The target is a bacterial D-alanyl-D-alanine carboxypeptidase.

Target sequence: MTLAQALQNSSAPPDILATQTLIELEFWNFSGEIQSGFLVAHRELETEIRAIFADVLVAQFPIFQMLPVSEFRWSDGVSMAQNNTSAFNYRRKVGKTALSYHATGRAIDINPRQNPYICGDLVLPPGAFYNSETPGTLTENGAVVRAFESRGWVWGGRWQQIQDFHHFEKPAG

Starting nanobody, numbered sequentially along the chain: QLQLVESGGGLVQAGGSMRLSCAASRNIRRYQIGWHRQAPGKQRELVAKIVGSRTVQADSVKGRFTISRDNTKNTVYLQMNSLKVEDTAVYYCAANRKNLGEEYWGQGTQVTVSS

Every structure and binding outcome here is a computed prediction, not a laboratory measurement.

## Mutant 1: R29->I

The starting nanobody is our reference, and its R29, in CDR1, only grazes target I34. How does R29->I change affinity? It probably lowers it sharply, so the reference stands. The mutant has no reliably modelled pose, which leaves us no contacts to explain the loss.

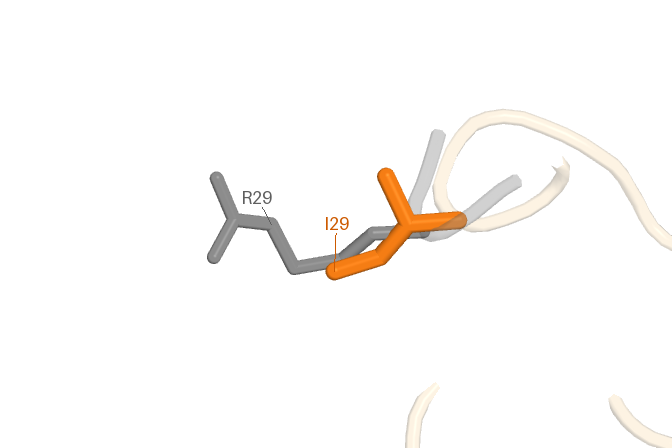
R29->I, with the old side chain gray and the new one orange; target residues, blue in close-ups, are too distant to appear here. Only one of the repeated predictions is pictured each time, with dashes for its possible hydrogen bonds; some don't hold up in repeat predictions, and the text doesn't count them.

## Mutant 2: R30->N

Next door, binder R30 rests against target E33 and forms a salt bridge with it. How would R30->N change the interaction? It is predicted to strengthen it greatly, and this mutant becomes the reference. N30 still lies against E33 and adds a hydrogen bond to the backbone of target I34. A short amide that reaches this strand's backbone seems to serve better than a flexible charge pair.

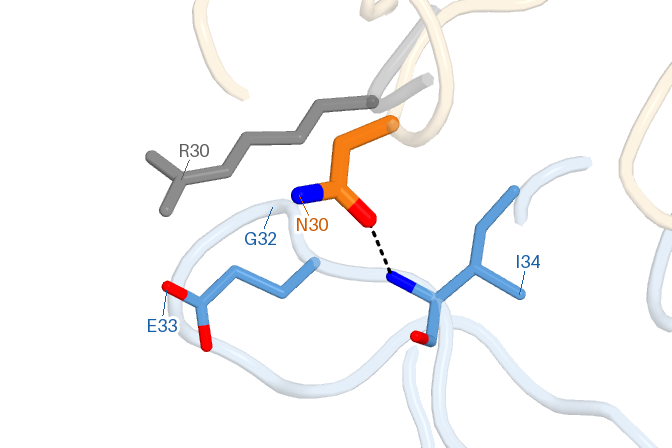
R30->N beside target G32, E33 and I34.

## Mutant 3: Q32->L

Binder Q32, also in CDR1, hydrogen-bonds to Q60 in a target loop. What effect does Q32->L have? Predicted affinity increases, and L32 joins N30 in the reference. Leucine trades the hydrogen bond for packing against Q60, perhaps gaining because a nonpolar side chain is cheaper to take out of water.

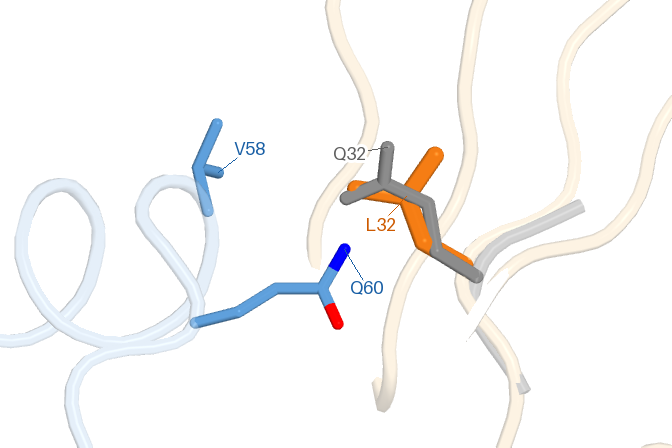
Q32->L with target V58 and Q60.

## Mutant 4: R97->S

In CDR3, R97 leans on target W28 and hydrogen-bonds to the backbone of target G32. Is it true that R97->S would leave binding unaffected? Yes, predicted binding is essentially the same, and we keep R97. Serine merely brushes target Q60, and binder L100 loses its contact with G32. The contacts don't explain why these losses cost so little.

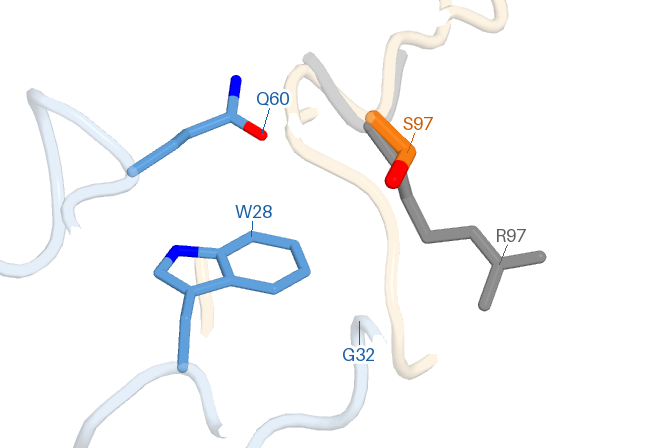
R97->S with target W28, G32 and Q60.

## Mutant 5: G52->E

G52, in CDR2, sits just within reach of target E26, I34 and L57. Should we expect G52->E to boost binding? No, expect a decline, so glycine stays. The glutamate presses against all three, but brings its negative charge close to E26. Binder S53 loses its hydrogen bonds to E26, and R97 its bond to target G32. Repulsion and lost bonds plausibly outweigh the added packing.

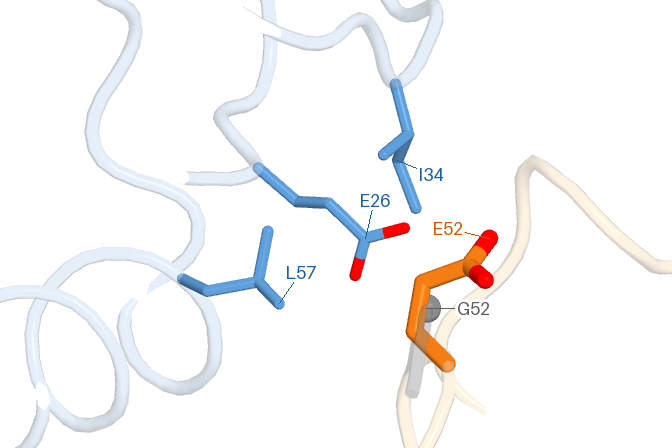
G52->E among target E26, I34 and L57.

## Mutant 6: N30->I

Recall that binder N30 contacts target E33 and bonds to the backbone of I34. How does N30->I change affinity? It probably lowers it a great deal, and N30 remains. Isoleucine only skims target W28 and G32, and binder R97 loses its bond to G32. This side chain cannot hydrogen-bond, which supports the idea that asparagine's amide matters here.

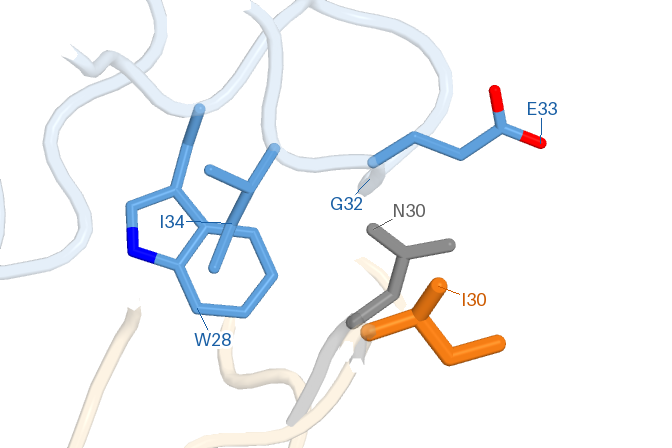
N30->I with target W28, G32, E33 and I34.

## Mutant 7: V51->I/K98->V

V51, in CDR2, nestles against target W28, L57 and V58, while K98, in CDR3, lies along target Q60 and makes a backbone hydrogen bond to it. How would V51->I/K98->V change the interaction? It would be expected to weaken it severely, so neither edit is kept.

V98 preserves both Q60 contacts, but I51 exchanges W28 for target I34 and Q60. Binder N99 and L100 also come away from target P62 and G32. Isoleucine may fit poorly, though we cannot divide the blame between the edits.

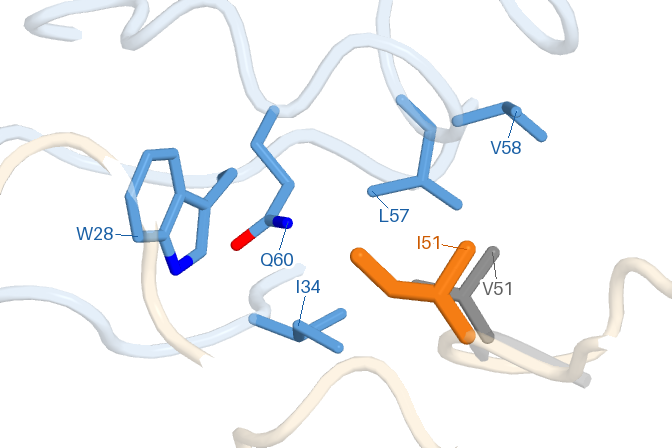
V51->I among target W28, I34, L57, V58 and Q60.

## Mutant 8: N99->A

N99, in CDR3, hydrogen-bonds to the backbone of target Q60 and touches P62. What does N99->A do to affinity? It has no discernible predicted effect, and the reference holds. Alanine makes only faint contact with target F30 and G32, while binder R97 replaces L100 in packing against G32. Asparagine's contacts appear dispensable.

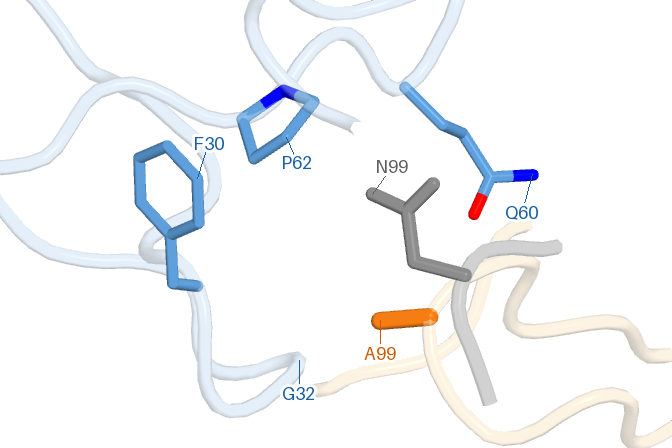
N99->A with target F30, G32, Q60 and P62.

## Mutant 9: N96->D

Another CDR3 residue, N96, hydrogen-bonds to target Q60. Would N96->D leave binding unaffected? Yes, essentially so in the prediction, and N96 stays. Aspartate maintains the bond, and binder K49 gains contact with target V58. The two side chains have similar shapes and both accept hydrogen bonds, which probably makes them interchangeable here.

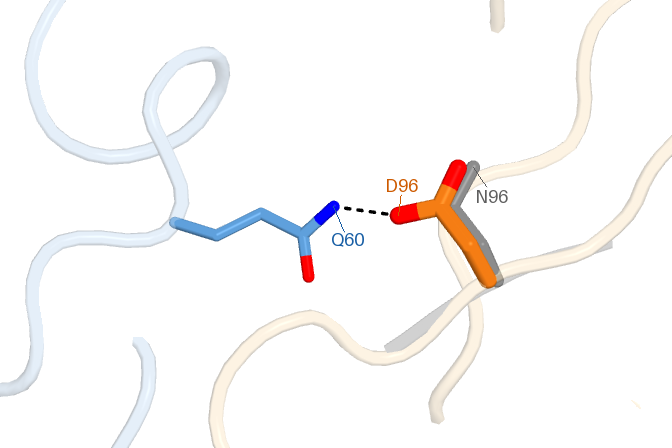
N96->D beside target Q60.

## Mutant 10: V51->T

Binder V51 meets a hydrophobic patch formed by target W28, on a strand, and L57 and V58, on a helix. Should we expect a boost from V51->T? No, expect binding to decline, so we retain valine. Threonine keeps L57 and V58 and hydrogen-bonds to W28, while binder R97 loses its bond to target G32. Since the size hardly changes, the likely cost is placing a hydroxyl in oily surroundings.

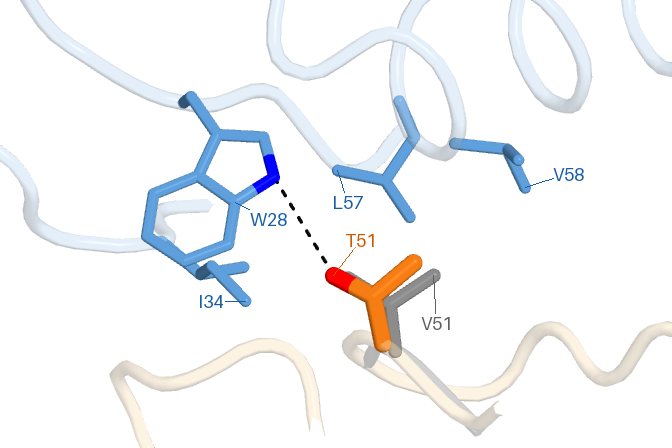
V51->T among target W28, I34, L57 and V58.

## Mutant 11: S53->P

S53, in CDR2, hydrogen-bonds to target E26 through both backbone and side chain. How does S53->P change affinity? It probably lowers it, and the edit is dropped. Proline touches E26 but makes neither bond. It has no backbone NH or hydroxyl to offer the carboxylate, which may well account for the decline.

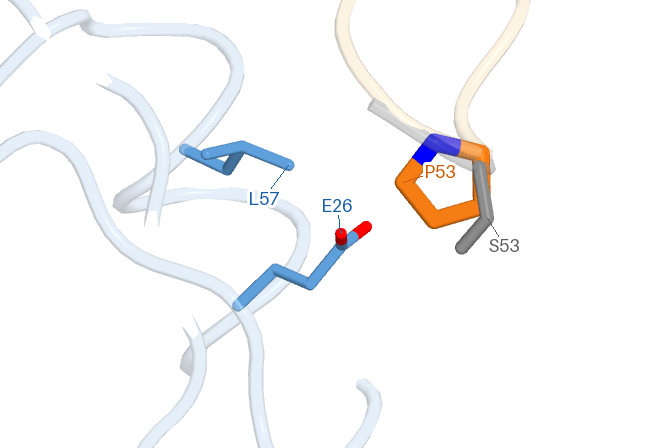
S53->P with target E26 and L57.

## Mutant 12: K98->Y

Binder K98 holds target Q60 through packing and a backbone hydrogen bond. How would K98->Y change the interaction? It is predicted to weaken it greatly, so lysine stays. Tyrosine spreads across target W28, F30, Q60 and P62, but the backbone bond disappears. Binder N99 lets go of Q60 and P62, and L100 of target G32. The bulky ring seems to unseat this stretch of CDR3.

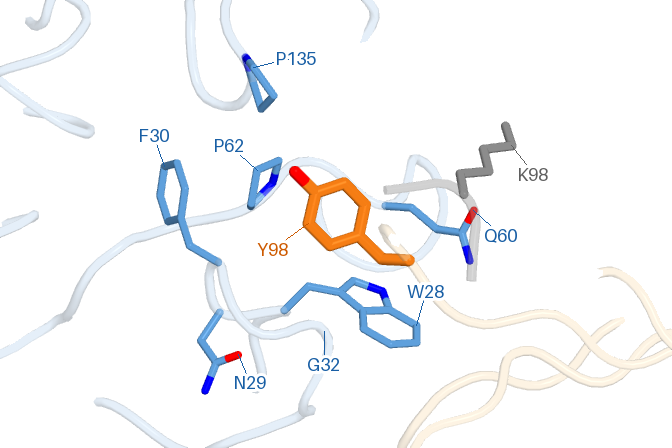
K98->Y with target residues including W28, F30, Q60 and P62.

## Mutant 13: N99->V

Return to binder N99, which contacts target P62 and the backbone of Q60. What is the effect of N99->V? Computed affinity shows no clear change, and the reference stands. Valine loses the hydrogen bond but settles against target F30, G32 and P62. New packing may offset the loss, though alanine suggests there is little to offset.

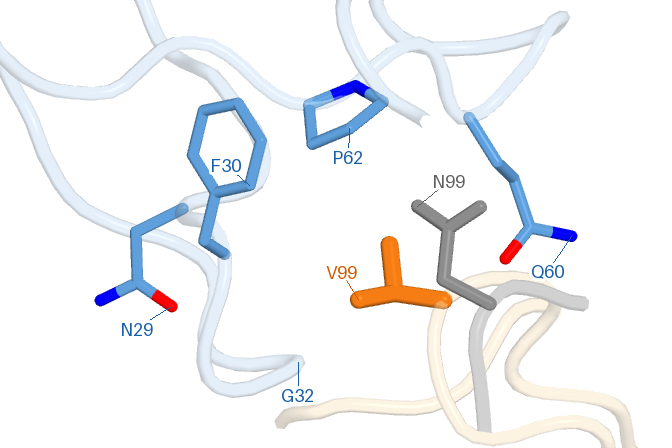
N99->V with target N29, F30, G32, Q60 and P62.

## Mutant 14: N96->D/N99->L

Both binder asparagines bond to target Q60, and N99 also meets P62. Is it true that N96->D/N99->L would leave binding unaffected? Yes, the prediction is about the same, and neither edit goes forward. D96 keeps its bond, while L99 reaches target F30, P62 and P135. Extra nonpolar contact here apparently buys little.

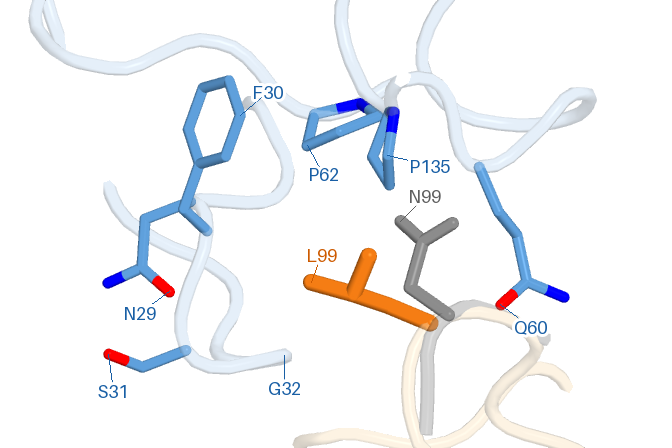
N99->L with target residues including F30, P62 and P135.

## Mutant 15: K49->R/V51->I

In CDR2, K49 scarcely reaches target V58, while V51 sits against W28, L57 and V58. Should we expect K49->R/V51->I to boost binding? No, expect a steep decline, and both edits are discarded. R49 remains as marginal as the lysine, I51 again leaves W28 for target I34 and Q60, and binder N99 loses its hydrogen bond. Isoleucine is the common suspect in two poor pairs, although it is never tried alone.

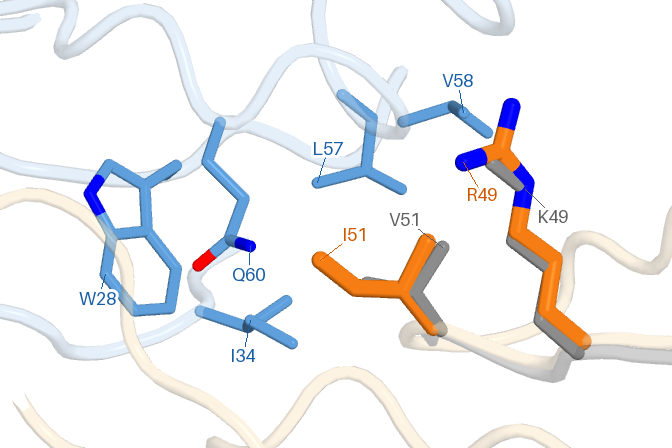
K49->R/V51->I with target W28, I34, L57, V58 and Q60.

## Mutant 16: S53->K/N99->M

Binder S53 bonds twice to target E26, and binder N99 engages target Q60 and P62. How does S53->K/N99->M change affinity? It probably leaves it unchanged, so the reference holds. K53 lies against E26 and retains the backbone bond, while M99 contacts target F30, G32, P62 and P135. Set beside proline, this suggests that the backbone NH at 53 matters more than the hydroxyl, though the paired edits could mask each other.

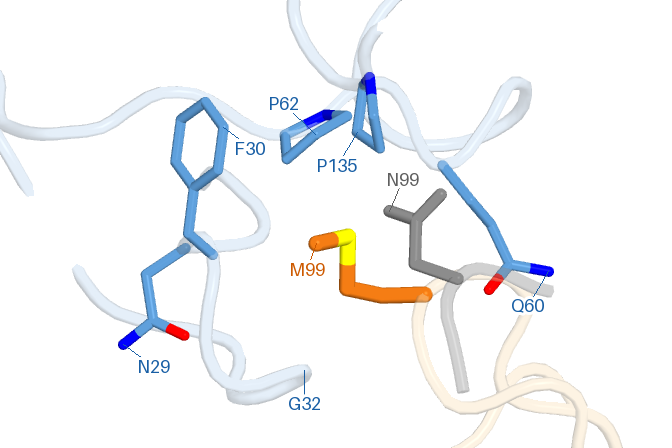
N99->M with target residues including F30, G32, P62 and P135.

## Mutant 17: V51->L

Consider binder V51 again, against target W28, L57 and V58. How would V51->L change the interaction? It would weaken it greatly, by prediction, and valine remains. Leucine keeps all three partners and adds target I34, and binder R54 gains a salt bridge to target D55. Yet binder R97 and N99 both lose their bonds to the target backbone. The larger side chain may shift the nanobody at CDR3's expense.

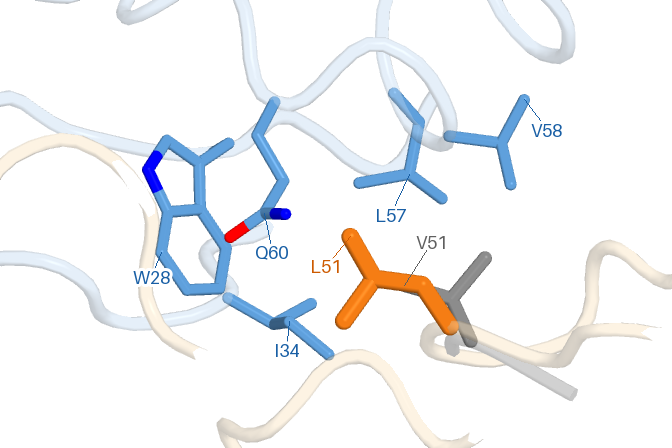
V51->L among target W28, I34, L57, V58 and Q60.

## Mutant 18: R54->V/N99->I

Binder R54, in CDR2, rests on A54 and L57 of the target helix, while N99 meets target Q60 and P62. What effect does R54->V/N99->I have? Predicted affinity increases, and both edits enter the reference.

V54 keeps the same helix contacts. I99 gives up the hydrogen bond and fits against target W28, G32 and P62, while binder R97 takes over L100's packing on G32. Valine may suit the nonpolar helix surface, and isoleucine may profit from reaching W28, but no mutant separates their contributions.

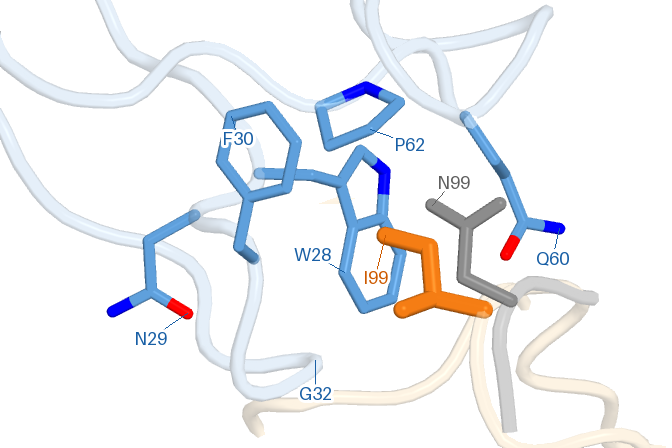
N99->I with target residues including W28, G32 and P62.

## What the target wants

The best design overall carries R30->N/Q32->L/R54->V/N99->I. It is predicted to bind far better than the start, with a confidently modelled interface.

Final sequence: QLQLVESGGGLVQAGGSMRLSCAASRNIRNYLIGWHRQAPGKQRELVAKIVGSVTVQADSVKGRFTISRDNTKNTVYLQMNSLKVEDTAVYYCAANRKILGEEYWGQGTQVTVSS

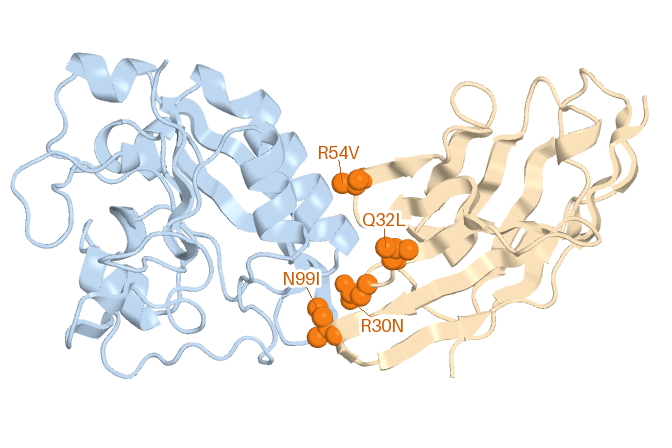
The final complex, with the target pale blue, the binder pale orange and side chains that differ from the start as orange spheres.

So what should a binder offer this surface? In CDR1, the predictions favor arginine at 29 and asparagine at 30, both of which bond to the backbone of target I34 in the final design, and leucine at 32 against target Q60.

In CDR2, they favor valine at 51, small and nonpolar against target W28, L57 and V58, along with glycine at 52 and a backbone NH at 53 for target E26. In CDR3, they favor keeping the hydrogen bonds to target Q60, from asparagine or aspartate at 96 and from the backbone of K98. Position 97 tolerates serine and 99 accepts many side chains, while nonpolar V54 and I99 are favored as a pair.

The predictions argue against isoleucine at 29 or 30, a larger or polar residue at 51, an acid at 52, proline at 53 and a bulky ring at 98. Added contacts tend to fare poorly when they come at the cost of the hydrogen bonds around them.